# Nanobody design review: an orphan protein from Gammaproteobacteria

A proline in a loop, next to a set of β-strands, is the landmark of this site on an orphan protein from Gammaproteobacteria. The binder is a 122-residue nanobody. Every structure and binding effect here is computed, not measured.

Target sequence: MASDPDKLLKQHPGLTHSELQKVTSHVQREKDEWFLNTVMIEGHSVPFKFKRKKAYKSLTDARVNLTYYPEVETVAGFKVEIMHVVRIKKS

Starting nanobody: EVQVVESGGGLVQPGGSLRLSCAASGFSFSDDDVLVGWYRQAPGNQHERVAIIASEENKHYPDSVKGRFTISRDNAKNTGYLQMNSLKSEDTAVYYCATIVILSGSGLESYWGQGTQVTVSS

The two are predicted to dock like this:
Amino acid sequence: MASDPDKLLKQHPGLTHSELQKVTSHVQREKDEWFLNTVMIEGHSVPFKFKRKKAYKSLTDARVNLTYYPEVETVAGFKVEIMHVVRIKKS
Amino acid sequence: EVQVVESGGGLVQPGGSLRLSCAASGFSFSDDDVLVGWYRQAPGNQHERVAIIASEENKHYPDSVKGRFTISRDNAKNTGYLQMNSLKSEDTAVYYCATIVILSGSGLESYWGQGTQVTVSS
Repeated sequence: MASDPDKLLKQHPGLTHSELQKVTSHVQREKDEWFLNTVMIEGHSVPFKFKRKKAYKSLTDARVNLTYYPEVETVAGFKVEIMHVVRIKKS
Repeated sequence: EVQVVESGGGLVQPGGSLRLSCAASGFSFSDDDVLVGWYRQAPGNQHERVAIIASEENKHYPDSVKGRFTISRDNAKNTGYLQMNSLKSEDTAVYYCATIVILSGSGLESYWGQGTQVTVSS
């Protein structure tokens, strides 16, 4: 009863949208003509990651609206949870 | 009234290609508050997201299809696309398009088509 598989197709795109989230740190690095971004969000223990073709001005201390989904990466044999950000905008 | 209609499915040999289309009506793709996603379900399996796009610079794929599938969108036509190359038998599934509208107040509203069958077989 806690999960109903019939609802997965029509109501659960597997995405979370959160508004007015405070960015506590923002790291940006360039690789292969992409800018790879990692932000930490107040109240969350996992990094939020996205990439763009243009450099972002630092989002540290800004409030942002995010749409994201979780993913597990394997780093040096350990499973690490991250959030893939599909959309991020200043609030 | 929002409507979402998929097309472009069919039977294809392994190694072949298909292009799926997702036509939406009842709202505009030109806002960056609209996401397009492609999902699939094979018999006996859970739904799997195979692509999602917010913008041409903001596309995401799982490892199972990365490098083979490309999502795109044409906002002027209110249409999303999934180019599927190097198809494998394990890609056989019903493919669904979702249009996902980001709402203020930490909400999402999703609209789904009825699906298009993709069959990869000799």

Numbering runs sequentially along each chain and follows no antibody scheme. In the starting model, binder Y39, I100 and W112 surround the proline, target P13. CDR1 reaches target R87 and K89, CDR2 covers V86, and CDR3 lies along L15, H17 and E19. Each round edits the incumbent, the best design so far, and is judged against it.

1. E57Y+L108H. Binder E57 in CDR2 rests against target K53, and L108 in CDR3 against target L15 and H17. Looking at this pair, the predicted binding verdict is strongly unfavorable, and the starting design stays. The variant has no reliable pose from which to read contacts. A polar ring may suit the L15 surface less well than leucine, though the tyrosine could also contribute.

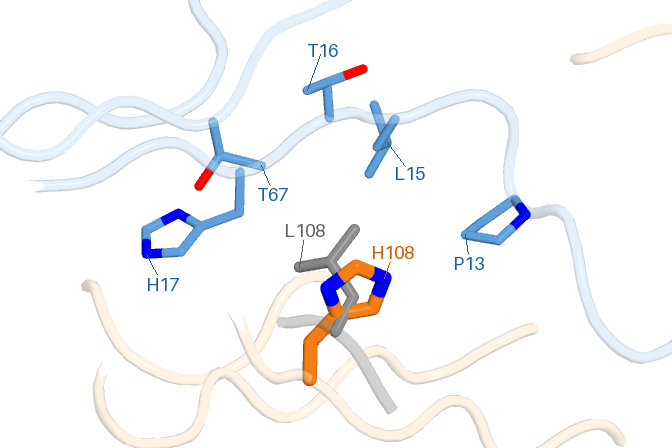
L108H, overlaid on the earlier pose near target P13, L15 and H17, with the old side chain gray, the new one orange and target residues blue. Dashes in these pictures mark polar contacts in a single prediction; the text goes by what most predictions agree on, which may be fewer bonds.

2. D32E+S104N. Binder D32 in CDR1 forms a salt bridge with target K89 and a backbone hydrogen bond to R87, while S104 in CDR3 grazes target E19. With these edits, the complex is predicted to stay about as strong as before, and neither is kept. E32 retains the salt bridge but not the R87 bond, and binder H60 loses its bond to target V85. N104 only brushes target E19 and N65. Keeping the negative charge may cushion the change.

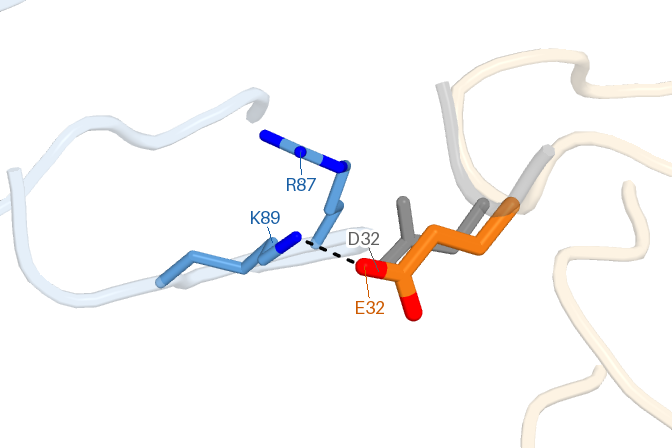
D32E beside target R87 and K89.

3. E57D+S104Y. Binder E57 leans on target K53, and S104 hardly reaches target E19. My read on the prediction is a probable gain in affinity, and the variant becomes the incumbent. D57 has no lasting contact, but Y104 lies against target H17 and E19 and hydrogen-bonds to R87. The ring's reach plausibly outweighs losses elsewhere, including the salt bridge from binder D32, although neither edit is tested alone.

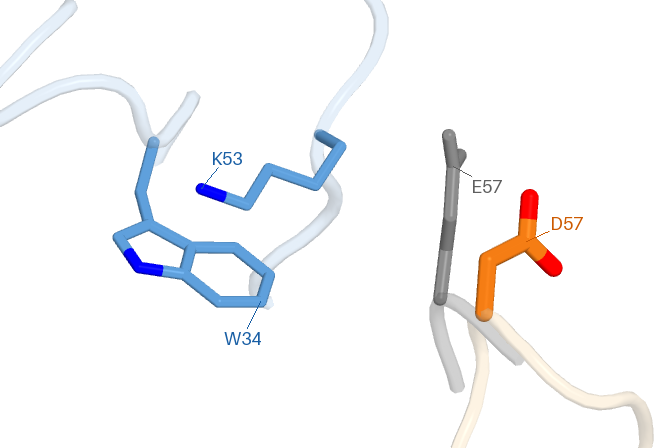
E57D with target W34 and K53.

4. I102V+L108V. In CDR3, binder I102 sits on target H17, and L108 spans target L15 and H17. In this variant, predicted recognition of the target is poorer, so the incumbent stands. V102 still meets H17, whereas V108 only skims target P13, L15 and H17. Valine is probably too short to fill the space at 108.

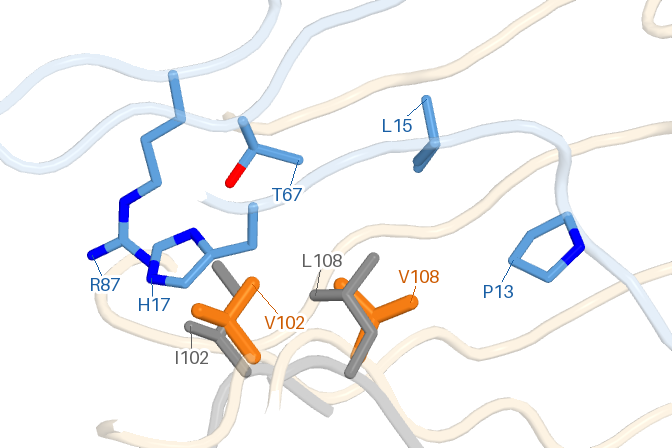
L108V and I102V among target P13, L15, H17, T67 and R87.

5. D33N+G107R. Neither binder D33 in CDR1 nor G107 in CDR3 holds a steady target contact in the incumbent. The computed binding verdict is favorable, and both edits carry forward. N33 stays unengaged, and R107 just reaches target H17. Nearby, binder I102 regains target R87, and S106 gains backbone hydrogen bonding with target E19. The benefit looks indirect: replacing a flexible glycine may steady CDR3, or removing the charge at 33 may help.

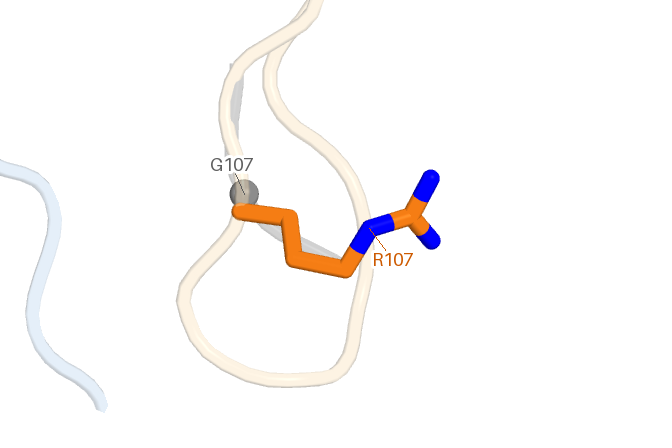
G107R, with no target residue close enough to draw.

6. E56D+N58S. In CDR2, binder E56 has no regular partner, while N58 lies against target R52 and hydrogen-bonds to the backbone of target V86. Owing to these edits, the modelled complex weakens sharply, and both are dropped. D56 gains a salt bridge with R52, but S58 lacks the V86 bond. The pose shifts, taking binder I52 off target L15 and binder I100 off target P13. Serine may be too short to anchor the loop.

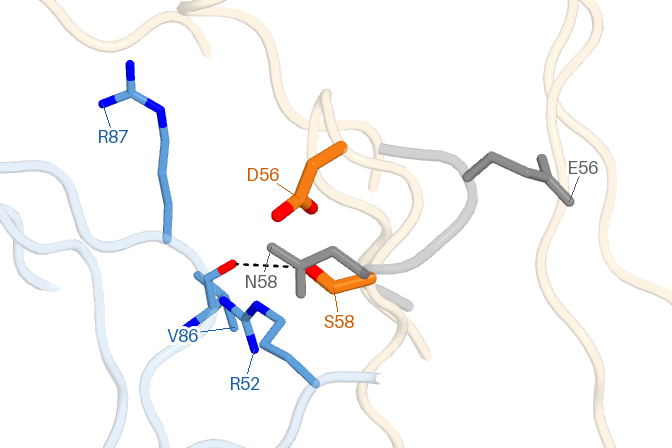
N58S and E56D near target R52, V86 and R87.

7. D32S+Y104W. In the incumbent, binder D32 bonds to target R87 through its backbone and again pairs with K89, while Y104 now only grazes target E19. I read the prediction as a probable loss in affinity, leaving the incumbent in place. S32 keeps the backbone bond without the salt bridge, and W104 adds no contact. The missing charge is a plausible cause, though the bulkier ring cannot be excluded.

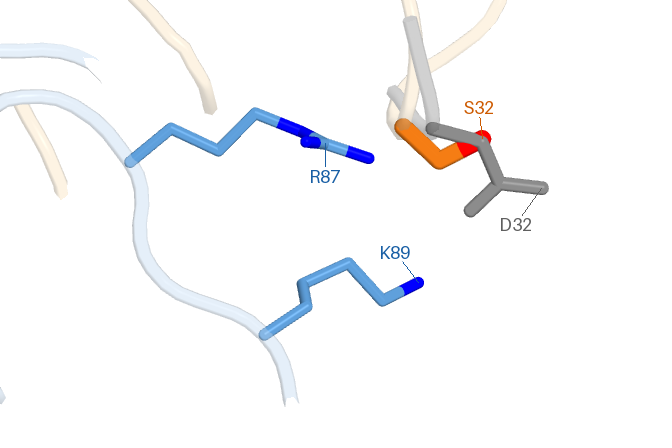
D32S beside target R87 and K89.

8. G105K+R107H. In CDR3, the backbone of binder G105 hydrogen-bonds to target E19, and R107 brushes target H17. Predicted recognition is far poorer in this variant, which is set aside. Both contacts survive, but binder S106 loses the bond from its own backbone to E19, and binder H60 loses a hydrogen bond to target H84. The loop may need glycine's flexibility, although the contacts at the edited positions do not explain the drop.

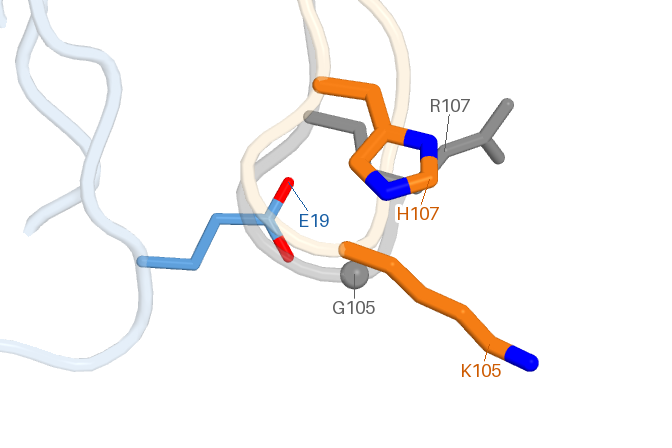
G105K and R107H with target E19.

9. H60F+S110M. Binder H60 in CDR2 hydrogen-bonds to target H84 and presses against H84 and V86, while S110 in CDR3 meets target P13. Looking at these edits, the predicted verdict is heavily unfavorable, and the incumbent holds. F60 keeps the packing but cannot form the hydrogen bond, and M110 moves to target L9. Binder Y39 and R49 lose contacts with P13, and N58 trades its V86 backbone bond for one to target R52. Either hydrophobic replacement may unsettle its neighbors.

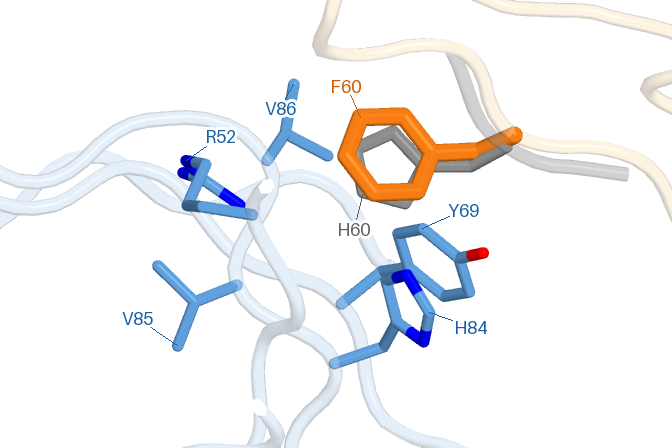
H60F among target Y69, H84, V85 and V86.

10. L35V+N58D. Binder L35 in CDR1 touches target V86, while N58 bonds to that residue's backbone and rests on target R52. Owing to this pair, the complex is predicted to weaken greatly, so neither edit stays. V35 still reaches V86, and D58 gains a salt bridge with R52 but loses the backbone bond. Aspartate lacks asparagine's amide donor, and the new charge pair apparently cannot compensate.

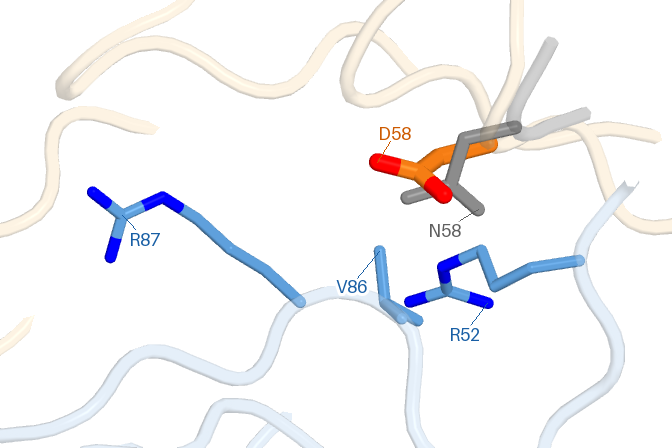
N58D near target R52, V86 and R87.

11. K59T+V101H. Binder K59 in CDR2 and V101 in CDR3 make no persistent contact with the target. My read is probably no real difference in predicted affinity, and the incumbent remains. T59 and H101 are equally unengaged, which likely explains the tolerance.

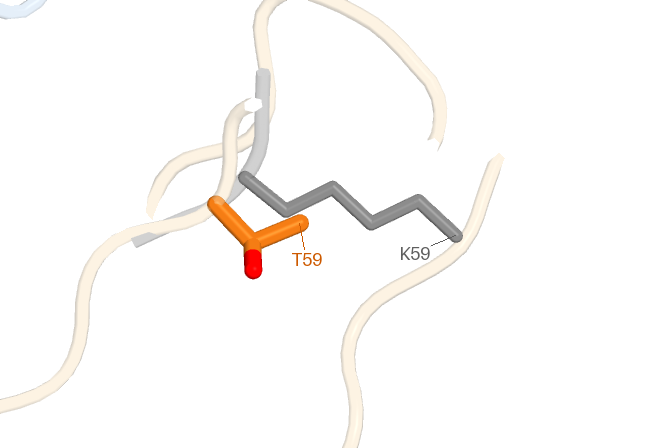
K59T, with no target residue near enough to show.

12. N58M+L108D. Binder N58 engages target R52 and the V86 backbone, and L108 covers target L15, H17 and T67. In this variant, computed recognition is much poorer, and the edits are discarded. No dependable pose emerges. On chemical grounds, methionine cannot reproduce the amide's hydrogen bond, and aspartate would be costly to bury against L15.

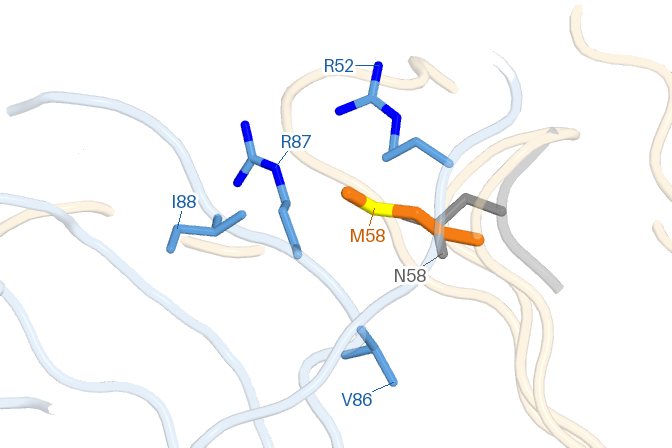
N58M with target R52, V86, R87 and I88.

13. H60L+S106L. Binder H60 bonds to target H84 and touches V86, while S106 in CDR3 shares backbone hydrogen bonds with target E19. The predicted binding verdict is strongly unfavorable, and the incumbent is unchanged. L60 lies against target Y69 and V86 without the H84 bond, and L106 scarcely meets E19. Binder G105 also loses its bond to E19, and binder N58 its bond to V86. Nonpolar packing seems a poor substitute for this polar network.

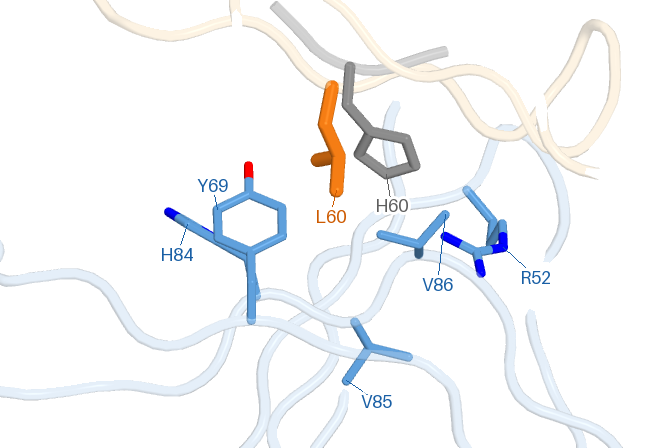
H60L among target Y69, H84, V85 and V86.

14. L103D+S106Y. Binder L103 in CDR3 skims target H17 and E19, and S106 hydrogen-bonds with E19. Owing to these edits, the modelled complex weakens severely, and neither is retained. D103 has no stable contact, and Y106 rests on E19 without hydrogen bonding. A large ring may prevent the close approach that serine allows, and the new aspartate may be repelled by E19.

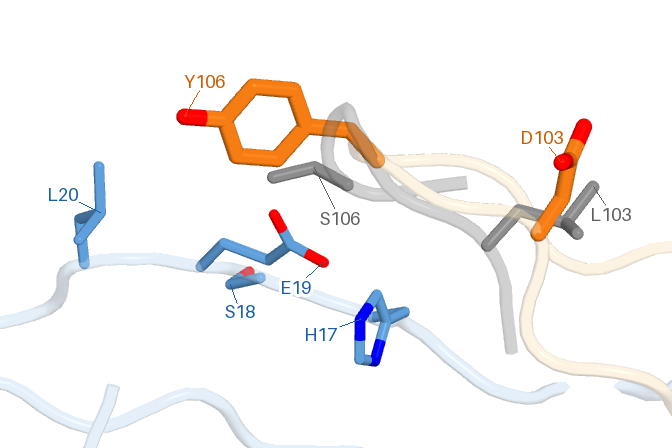
S106Y and L103D along target H17, S18, E19 and L20.

15. S106I+L108N. Binder S106 bonds with target E19, and L108 nestles against target L15, H17 and T67. I read this prediction as a probable large loss in affinity, so the incumbent stays. The variant cannot be placed with confidence. Both edits plausibly mismatch their surroundings, putting nonpolar bulk at a hydrogen-bonding position and an amide on a hydrophobic patch.

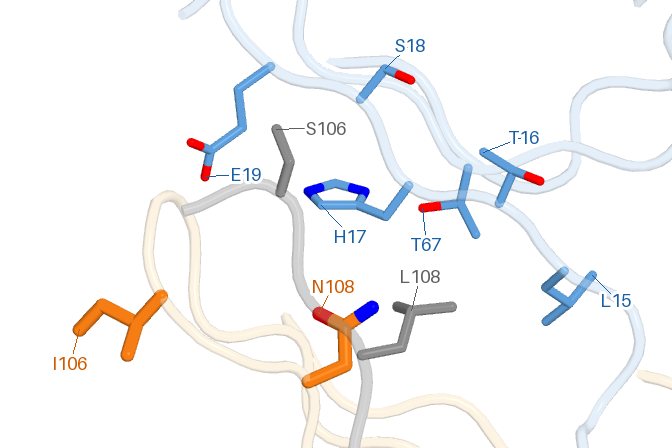
L108N and S106I, overlaid on the earlier pose near target L15, H17, E19 and T67.

16. I102P+Y104S. Binder I102 contacts target H17 and R87, and Y104 lightly touches target E19. Predicted recognition is essentially intact in this variant, but it does not replace the incumbent. P102 keeps only H17, and S104 still grazes E19. The backbone of binder N33 gains a bond to R87, while that of S106 loses its bond to E19. These changes may roughly cancel.

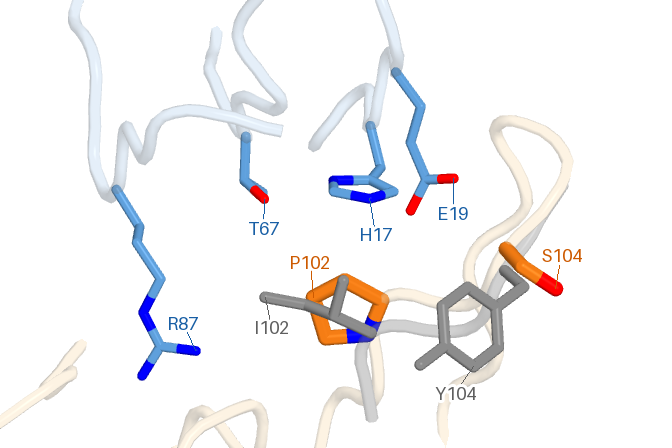
I102P and Y104S with target H17, E19, T67 and R87.

17. A54V+Y104S. Binder A54 in CDR2 only just reaches target V86, and Y104 brushes target E19. Looking at this pair, the predicted binding verdict is favorable, and it becomes the incumbent. V54 now sits against V86, and S104 remains peripheral. Binder L35 comes off V86, R49 loses its bond to target P13, and H60 keeps its bond to target H84 but not the packing. Valine's extra methyl groups probably fill a gap, though A54V is never tested alone.

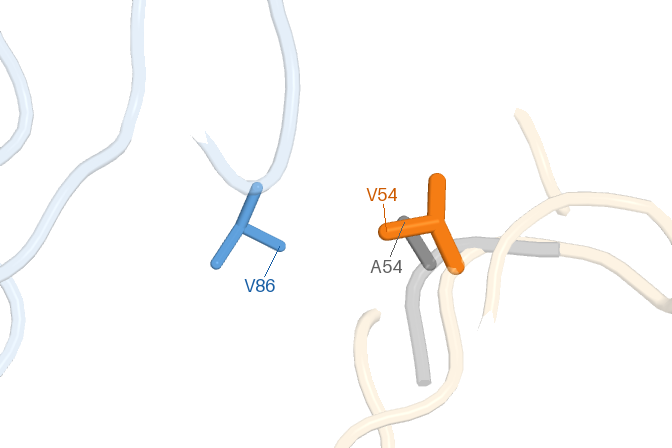
A54V beside target V86.

The best design overall comes from round 17 and carries D33N+A54V+E57D+G107R, with position 104 back at serine. It is predicted to bind far better than the start, with a confidently modelled interface.

Final nanobody: EVQVVESGGGLVQPGGSLRLSCAASGFSFSDDNVLVGWYRQAPGNQHERVAIIVSEDNKHYPDSVKGRFTISRDNAKNTGYLQMNSLKSEDTAVYYCATIVILSGSRLESYWGQGTQVTVSS

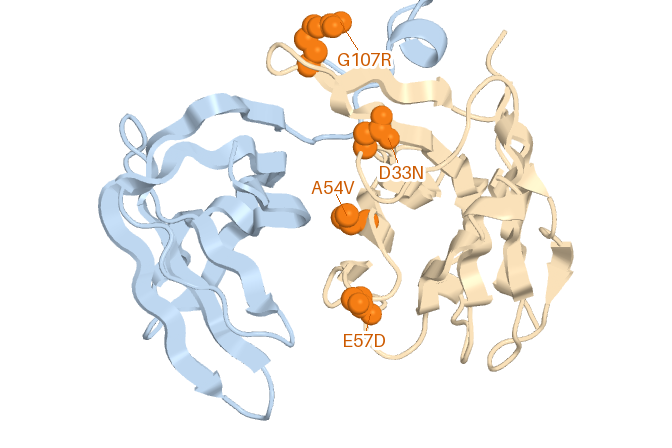
The whole final complex, with the target pale blue, the binder pale orange and side chains that differ from the start as orange spheres.

The predictions favor a binder that combines hydrophobic packing with hydrogen bonds to the target's backbone. Binder Y39, I100, S110 and W112 enclose target P13, and a full-length leucine at 108 covers target L15 and H17. Around target V86, the preferred binder residues are a compact hydrophobe at 54, asparagine at 58 for the backbone bond, and histidine at 60, which also bonds to target H84. At target E19, the models favor glycine at 105 and serine at 106. Binder 32 holds target R87 through its backbone, and an acidic side chain there looks the safer choice.

Because the edits come in pairs, these preferences are inferences. Binder positions 59, 101, 102 and 104 appear to allow some variety. The predictions argue against shorter or polar residues at 108, bulk at 105 or 106, nonpolar replacements at 60, and giving up the amide at 58, even in exchange for a salt bridge with target R52.